# Editing a minibinder against the spenito SPOC domain

The target is the SPOC domain of the *Drosophila melanogaster* RNA-binding protein spenito.

Target sequence: VPDVARKCSTVWTGALILKSSLFPAKFHLTDGDTDIVESLMRDEEGKHNLRITQRLRLDPPKLDDVQKRIASSSSHAIFMGLAGSTNDTNCDDASVQTRPLRNLVSYLKQKEAAGVISLLNKETEATGVLYAFPPCDFSTELLKRTCHSLTEEGLKEDHLVIVVVRGG

Starting binder: SGAERRMARRLERALLRQMRRVERIYRRYREVFRRDGRARRLLILLMHRFMQLLYQLRTGSNPLDDIEFSVEVYSESLSRLERKVRRQ

All structures and binding effects described here are computed predictions rather than laboratory measurements.

## Arg49→Lys and Ser70→Thr

Would dropping this variant from the panel mean missing a better binder? No, predicted binding declines sharply, so the starting design remains the template for further edits.

In the binder's second helix, Arg49 hydrogen-bonds to target Ser118, whereas the shorter lysine only grazes it. In the third helix, Thr70 keeps serine's hydrogen bond to the backbone of target Thr53 and adds contact with target Gln54, but binder Tyr74 loses its own bond to Thr53. Either lost bond could contribute to the decline.

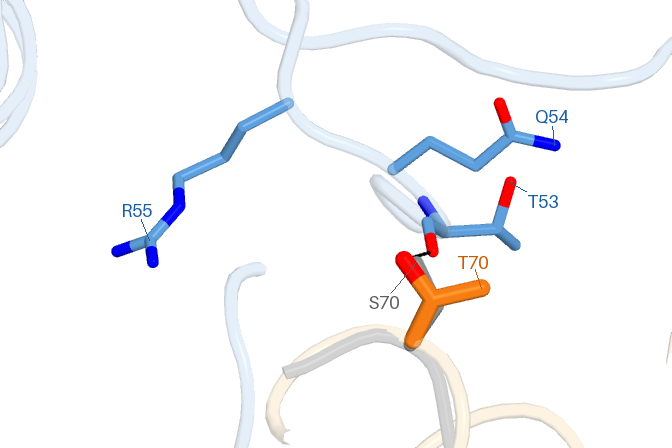
Ser70→Thr beside target Thr53, Gln54 and Arg55, with the old side chain gray, the new one orange and target residues blue. In every panel, a dashed line is a polar contact in that particular model; the text goes by what most predictions agree on, which may be fewer bonds.

## Asp66→Glu and Phe69→Trp

Would these edits cost the binder its grip? Yes, its modelled grip loosens greatly, and the template stays.

In the template, Asp66 forms salt bridges with target Arg55 and Arg57, while Phe69 nestles against target Leu18, Lys19 and the stretch from Ile52 to Arg55. The variant cannot be placed reliably on the target. Tryptophan may be too bulky for phenylalanine's site, though its effect is not isolated.

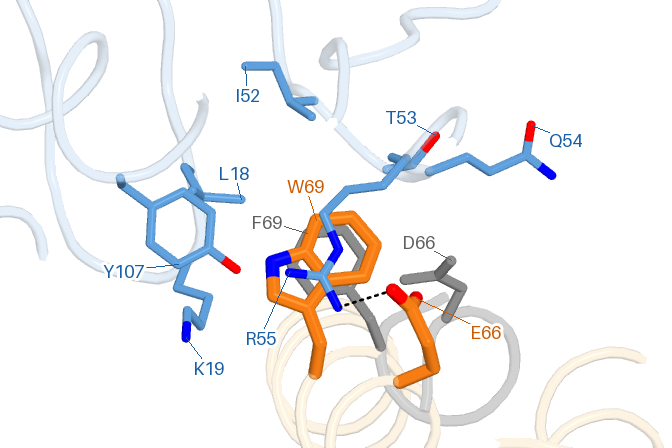
Phe69→Trp and Asp66→Glu with target Leu18, Lys19, Ile52 through Arg55, and Tyr107.

## Leu15→Ile, Arg49→Phe and Asp66→Asn

Is binding lower or higher after these edits? Neither; it is predicted to be essentially the same, and the template is unchanged.

Neutral Asn66 trades aspartate's salt bridges for a hydrogen bond to target Arg55. Phe49 cannot keep arginine's hydrogen bond to target Ser118, and binder position 15 makes no lasting contact either way. A new salt bridge from binder Arg38 to target Glu44 may offset the losses.

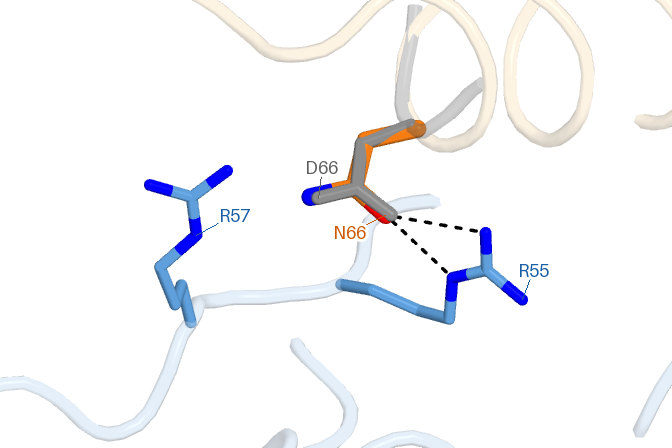
Asp66→Asn beside target Arg55 and Arg57.

## Asp36→Asn, Arg49→Tyr and Ser77→Glu

Would these edits count as affinity-maturing? Yes, predicted affinity improves, and this variant becomes the template.

Binder Ser77 only brushes target Arg51, but the longer, negative glutamate lies against it and forms a salt bridge. Tyr49 rests on target Ser118 in place of arginine's hydrogen bond, while binder loop position 36 has no steady contact. The new charge pair is a plausible contributor, although binder Arg41 loses its salt bridge to target Glu125 and no edit is tested alone.

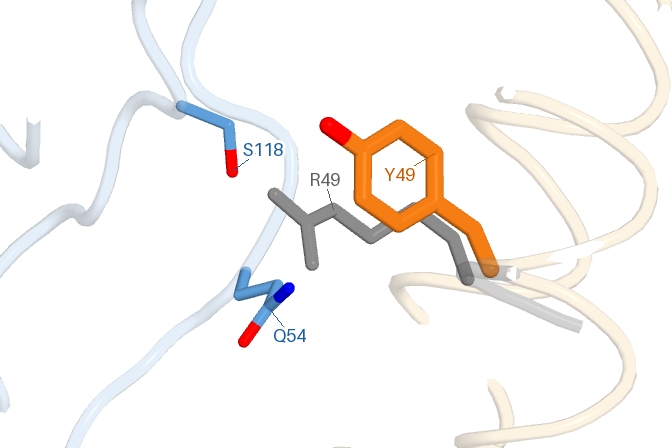
Arg49→Tyr beside target Gln54 and Ser118.

## Arg38→Glu and Arg80→Trp

Would leaving this pair out mean overlooking a better binder? No, computed binding falls steeply, and the template stands.

Binder Arg38 and Arg80 sit near the target's positive Lys122 and Arg51, respectively. Replacing them might be expected to ease repulsion, yet no dependable bound structure emerges. Glu38 could be repelled by nearby target Glu44, or Trp80 could fit poorly, but neither idea can be checked against contacts.

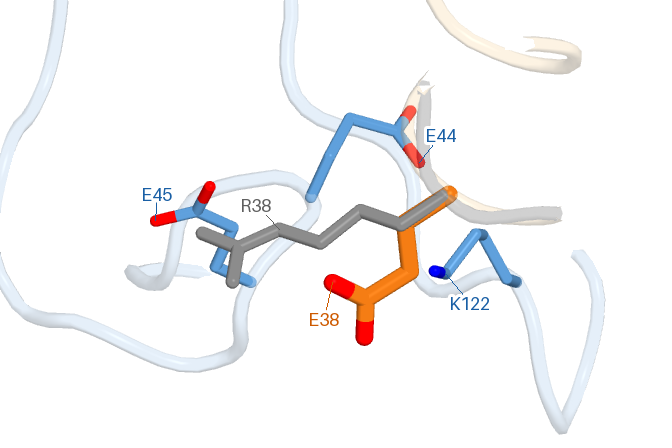
Arg38→Glu near target Glu44, Glu45 and Lys122, with the old binder laid onto the new pose.

## Arg38→Ser and Pro63→Trp

If this variant were made, would it lose grip on the target? No, its expected grip stays about the same, and the edits are not kept.

Ser38 hydrogen-bonds to target Lys122, replacing an encounter between like charges. In a binder loop, Trp63 leans on target Arg57, which proline hardly reaches. These gains may be cancelled by the loss of binder Glu77's salt bridge to target Arg51 and binder Ser61's backbone hydrogen bond to target Lys62.

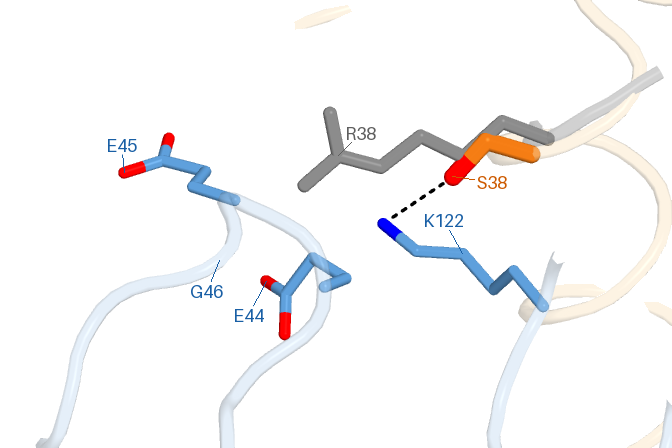
Arg38→Ser with target Glu44, Glu45, Gly46 and Lys122.

## Pro63→Glu and Asp66→Glu

Does binding go down or up with these glutamates? Neither; the prediction is about level, so the template holds.

Glu63 puts negative charge near target Asp59. Glu66 touches target Arg55 and Arg57 but keeps a salt bridge only to Arg55, which binder Asp65 no longer bridges. A new salt bridge from binder Arg80 to target Asp93 may compensate. Since Glu66 is tolerated here, Trp69 looks the likelier cause of their earlier joint decline.

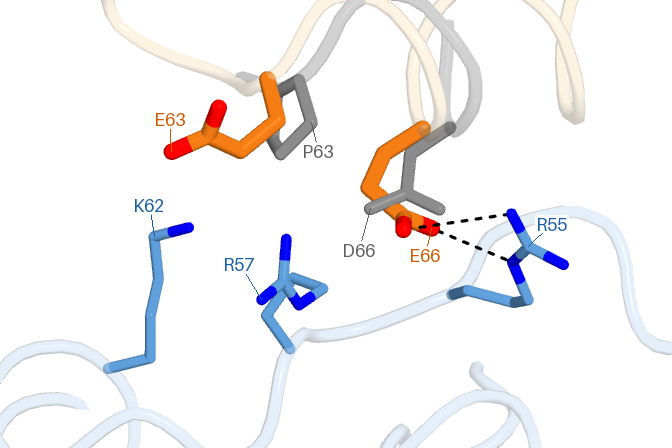
Asp66→Glu and Pro63→Glu with target Arg55, Arg57 and Lys62.

## Gln52→Glu and Val73→Ala

Do these edits mature affinity? Yes, computed affinity rises, and both enter the template.

Ala73 sits against target Thr53 as valine does, and binder position 52 has no steady contact before or after. Elsewhere, binder Arg38 meets target Leu120 and binder Lys84 pairs with target Glu44, while binder Glu72 loses its salt bridge to target Lys19. The smaller alanine may let the helix settle better against the target strand, though Glu52 could also contribute.

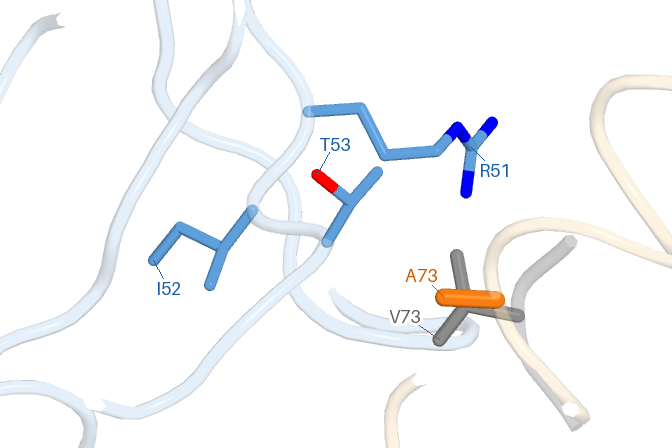
Val73→Ala beside target Arg51, Ile52 and Thr53.

## Arg40→Leu, Leu46→Asn and Arg83→Ala

Would dropping this variant mean missing a better binder? Yes, it is predicted to bind slightly better and becomes the template.

None of these positions holds a steady contact with the target, before or after. Binder Arg38 gains a salt bridge to target Glu44 and a hydrogen bond to the backbone of target Asn121, while binder Glu77 loses its bridge to target Arg51. Shedding two arginines may suit this largely positive site, but any benefit appears indirect.

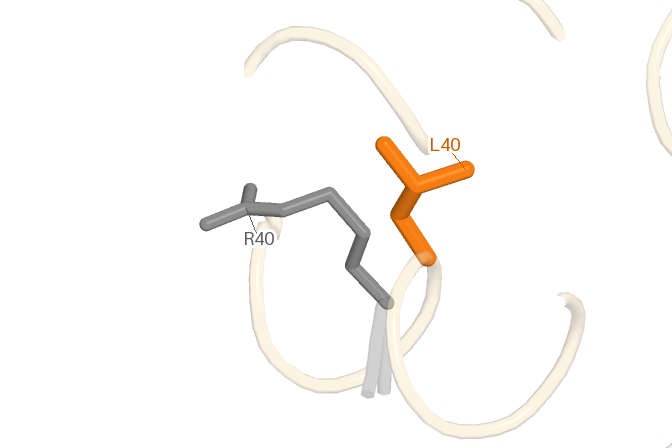
Arg40→Leu, with no target residue close enough to be drawn.

## Glu23→Arg, Leu42→Arg and Tyr55→Asp

Would the binder's grip loosen with these edits? No, its modelled grip is about the same, and the template is retained.

Arg42 keeps leucine's contact with target Glu44 and adds a salt bridge. However, binder Arg38 loses its own bridge to that glutamate, along with contacts to target Leu120 and Asn121. One arginine seems merely to displace the other. Binder positions 23 and 55 form no persistent contacts.

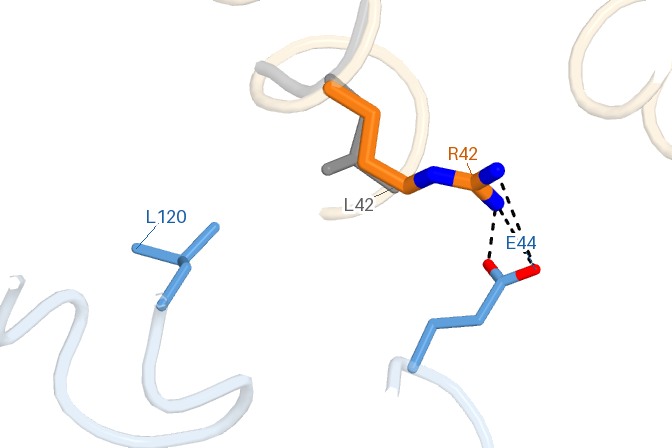
Leu42→Arg beside target Glu44 and Leu120.

## Asp65→Tyr and Arg80→Trp

Is binding lower or higher with these aromatic residues? Far lower, by prediction, so neither edit is kept.

The template's Asp65 forms salt bridges with target Arg55, Arg57 and Lys111, which neutral tyrosine cannot do. Binder Arg80 lies against target Arg51 despite their like charges. The variant has no trustworthy pose. Losing the acid is a plausible cause, but Trp80 also appears in an earlier steep decline and may share the blame.

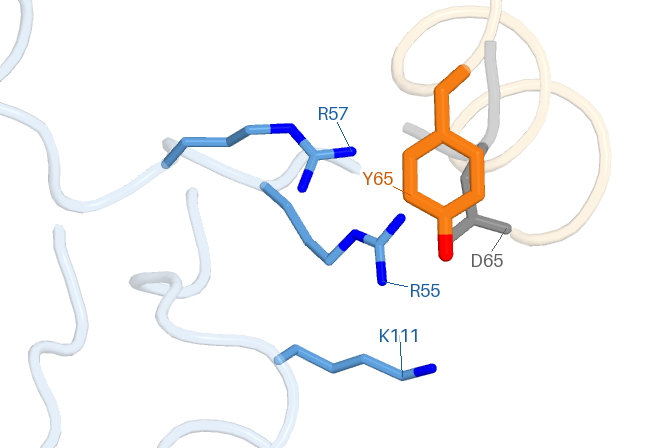
Asp65→Tyr with target Arg55, Arg57 and Lys111.

## Asn46→Leu, Tyr49→Phe and Ala73→Val

Would this combination be considered affinity-maturing? No, it erodes predicted affinity, and the template stays.

The restored Val73 still contacts target Thr53, Phe49 skims target Ser118 much as tyrosine does, and binder position 46 remains without a steady partner. Binder Arg38, though, loses contacts with target Leu120 and Asn121. The result fits a preference for alanine at binder position 73, without excluding a role for the other edits.

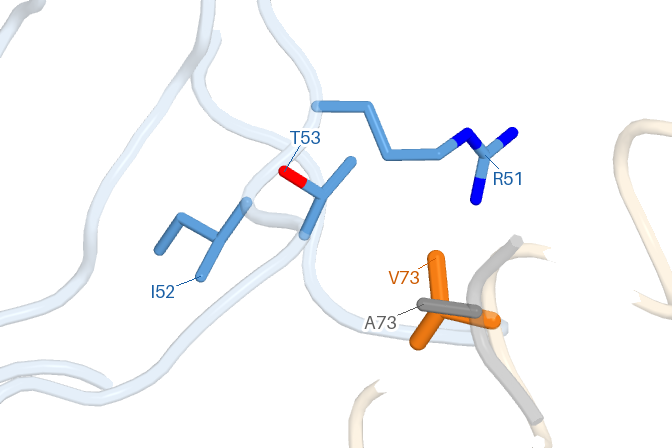
Ala73→Val beside target Arg51, Ile52 and Thr53.

## Gly37→Pro and His48→Gln

Would cutting this pair from the panel mean passing over a better binder? Yes, computed binding is slightly better, and both edits join the template.

Neither position engages the target steadily, and the contacts do not explain the gain. Proline may stiffen the start of the binder's second helix, where glycine allows more motion, but that is conjecture.

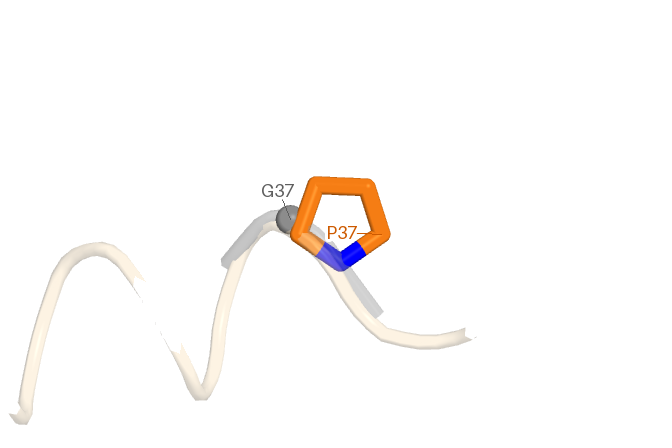
Gly37→Pro, with no target residue near enough to be shown.

## Gln18→Arg, Asp66→His and Glu77→Ser

If this variant were made, would it lose grip? Yes, its predicted grip loosens drastically, leaving the template in place.

No reliable complex is obtained. His66 removes the negative charge that pairs with target Arg55 and Arg57, whereas the template's Glu77 only grazes target Thr53 and its Gln18 has no steady contact. Because neutral Asn66 is tolerated in an earlier variant, charge loss there may not be the whole explanation. Histidine's bulk, or all three edits making the binder more positive, could matter.

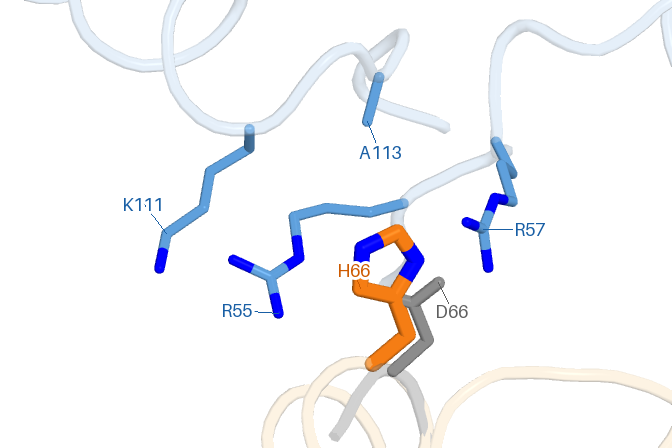
Asp66→His with target Arg55, Arg57, Lys111 and Ala113.

## Asp66→Glu, Ala73→Met and Glu77→Met

Does binding end up lower or higher after these edits? Lower, as modelled, and they are not carried forward.

Glu66 again keeps the salt bridge to target Arg55 but not to Arg57. Met73 reaches target Lys19 as well as Thr53, which Met77, like glutamate, scarcely meets. Binder Arg38 loses its hydrogen bonds to the target backbone at Asn121 and Lys122. Bulk at binder position 73 may shift the fit despite adding contact, though the edits cannot be separated.

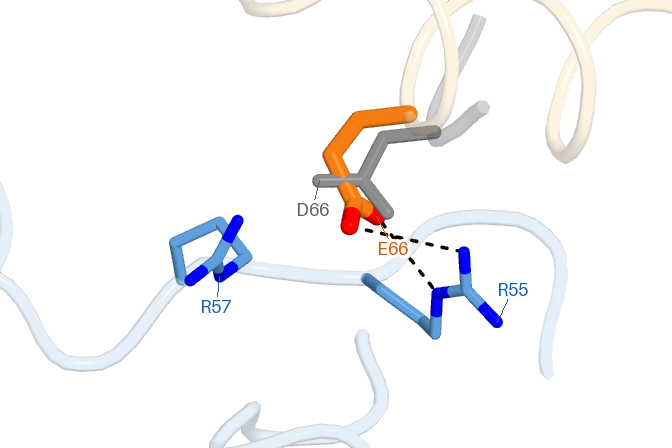
Asp66→Glu beside target Arg55 and Arg57.

## What the predictions favor

The best design is the template reached with Gly37→Pro and His48→Gln. It also carries Asp36→Asn, Arg40→Leu, Leu46→Asn, Arg49→Tyr, Gln52→Glu, Val73→Ala, Ser77→Glu and Arg83→Ala. It is predicted to bind far better than the start, with a confidently modelled interface.

Final binder: SGAERRMARRLERALLRQMRRVERIYRRYREVFRRNPRALRLLILNMQYFMELLYQLRTGSNPLDDIEFSVEAYSEELSRLEAKVRRQ

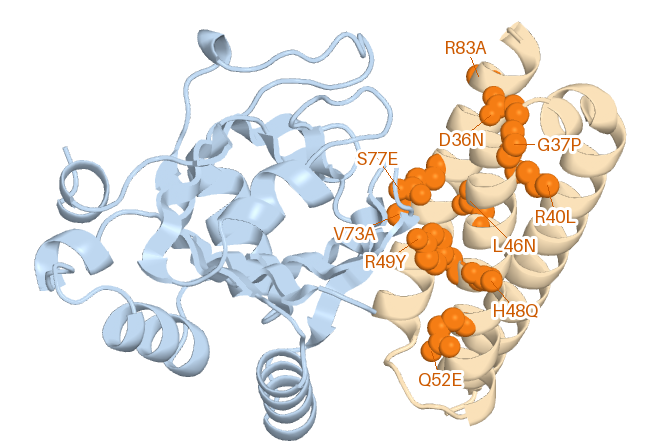
The final complex, with the target pale blue, the binder pale orange and side chains that differ from the start as orange spheres.

The predictions favor a third helix that lies along the target's Thr53–Arg55 strand. Binder Asp65 and Asp66 supply short acids for target Arg55 and Arg57, and binder Phe69 provides broad aromatic packing. Binder Ser70 and Tyr74 offer hydroxyls to target Thr53, and a small side chain appears preferable at binder position 73.

On the second helix, Arg38 links target Glu44 with target Leu120 through Lys122, although serine is tolerated in one variant. Binder Arg41 pairs with target Glu125, and binder Leu42 rests against target Glu44.

The combinations to avoid include those with large rings at binder positions 65, 66 or 80, tryptophan at 69, glutamate at 38, or Lys49 together with Thr70. Each warning comes from edits made together, so the role of any single residue remains an inference.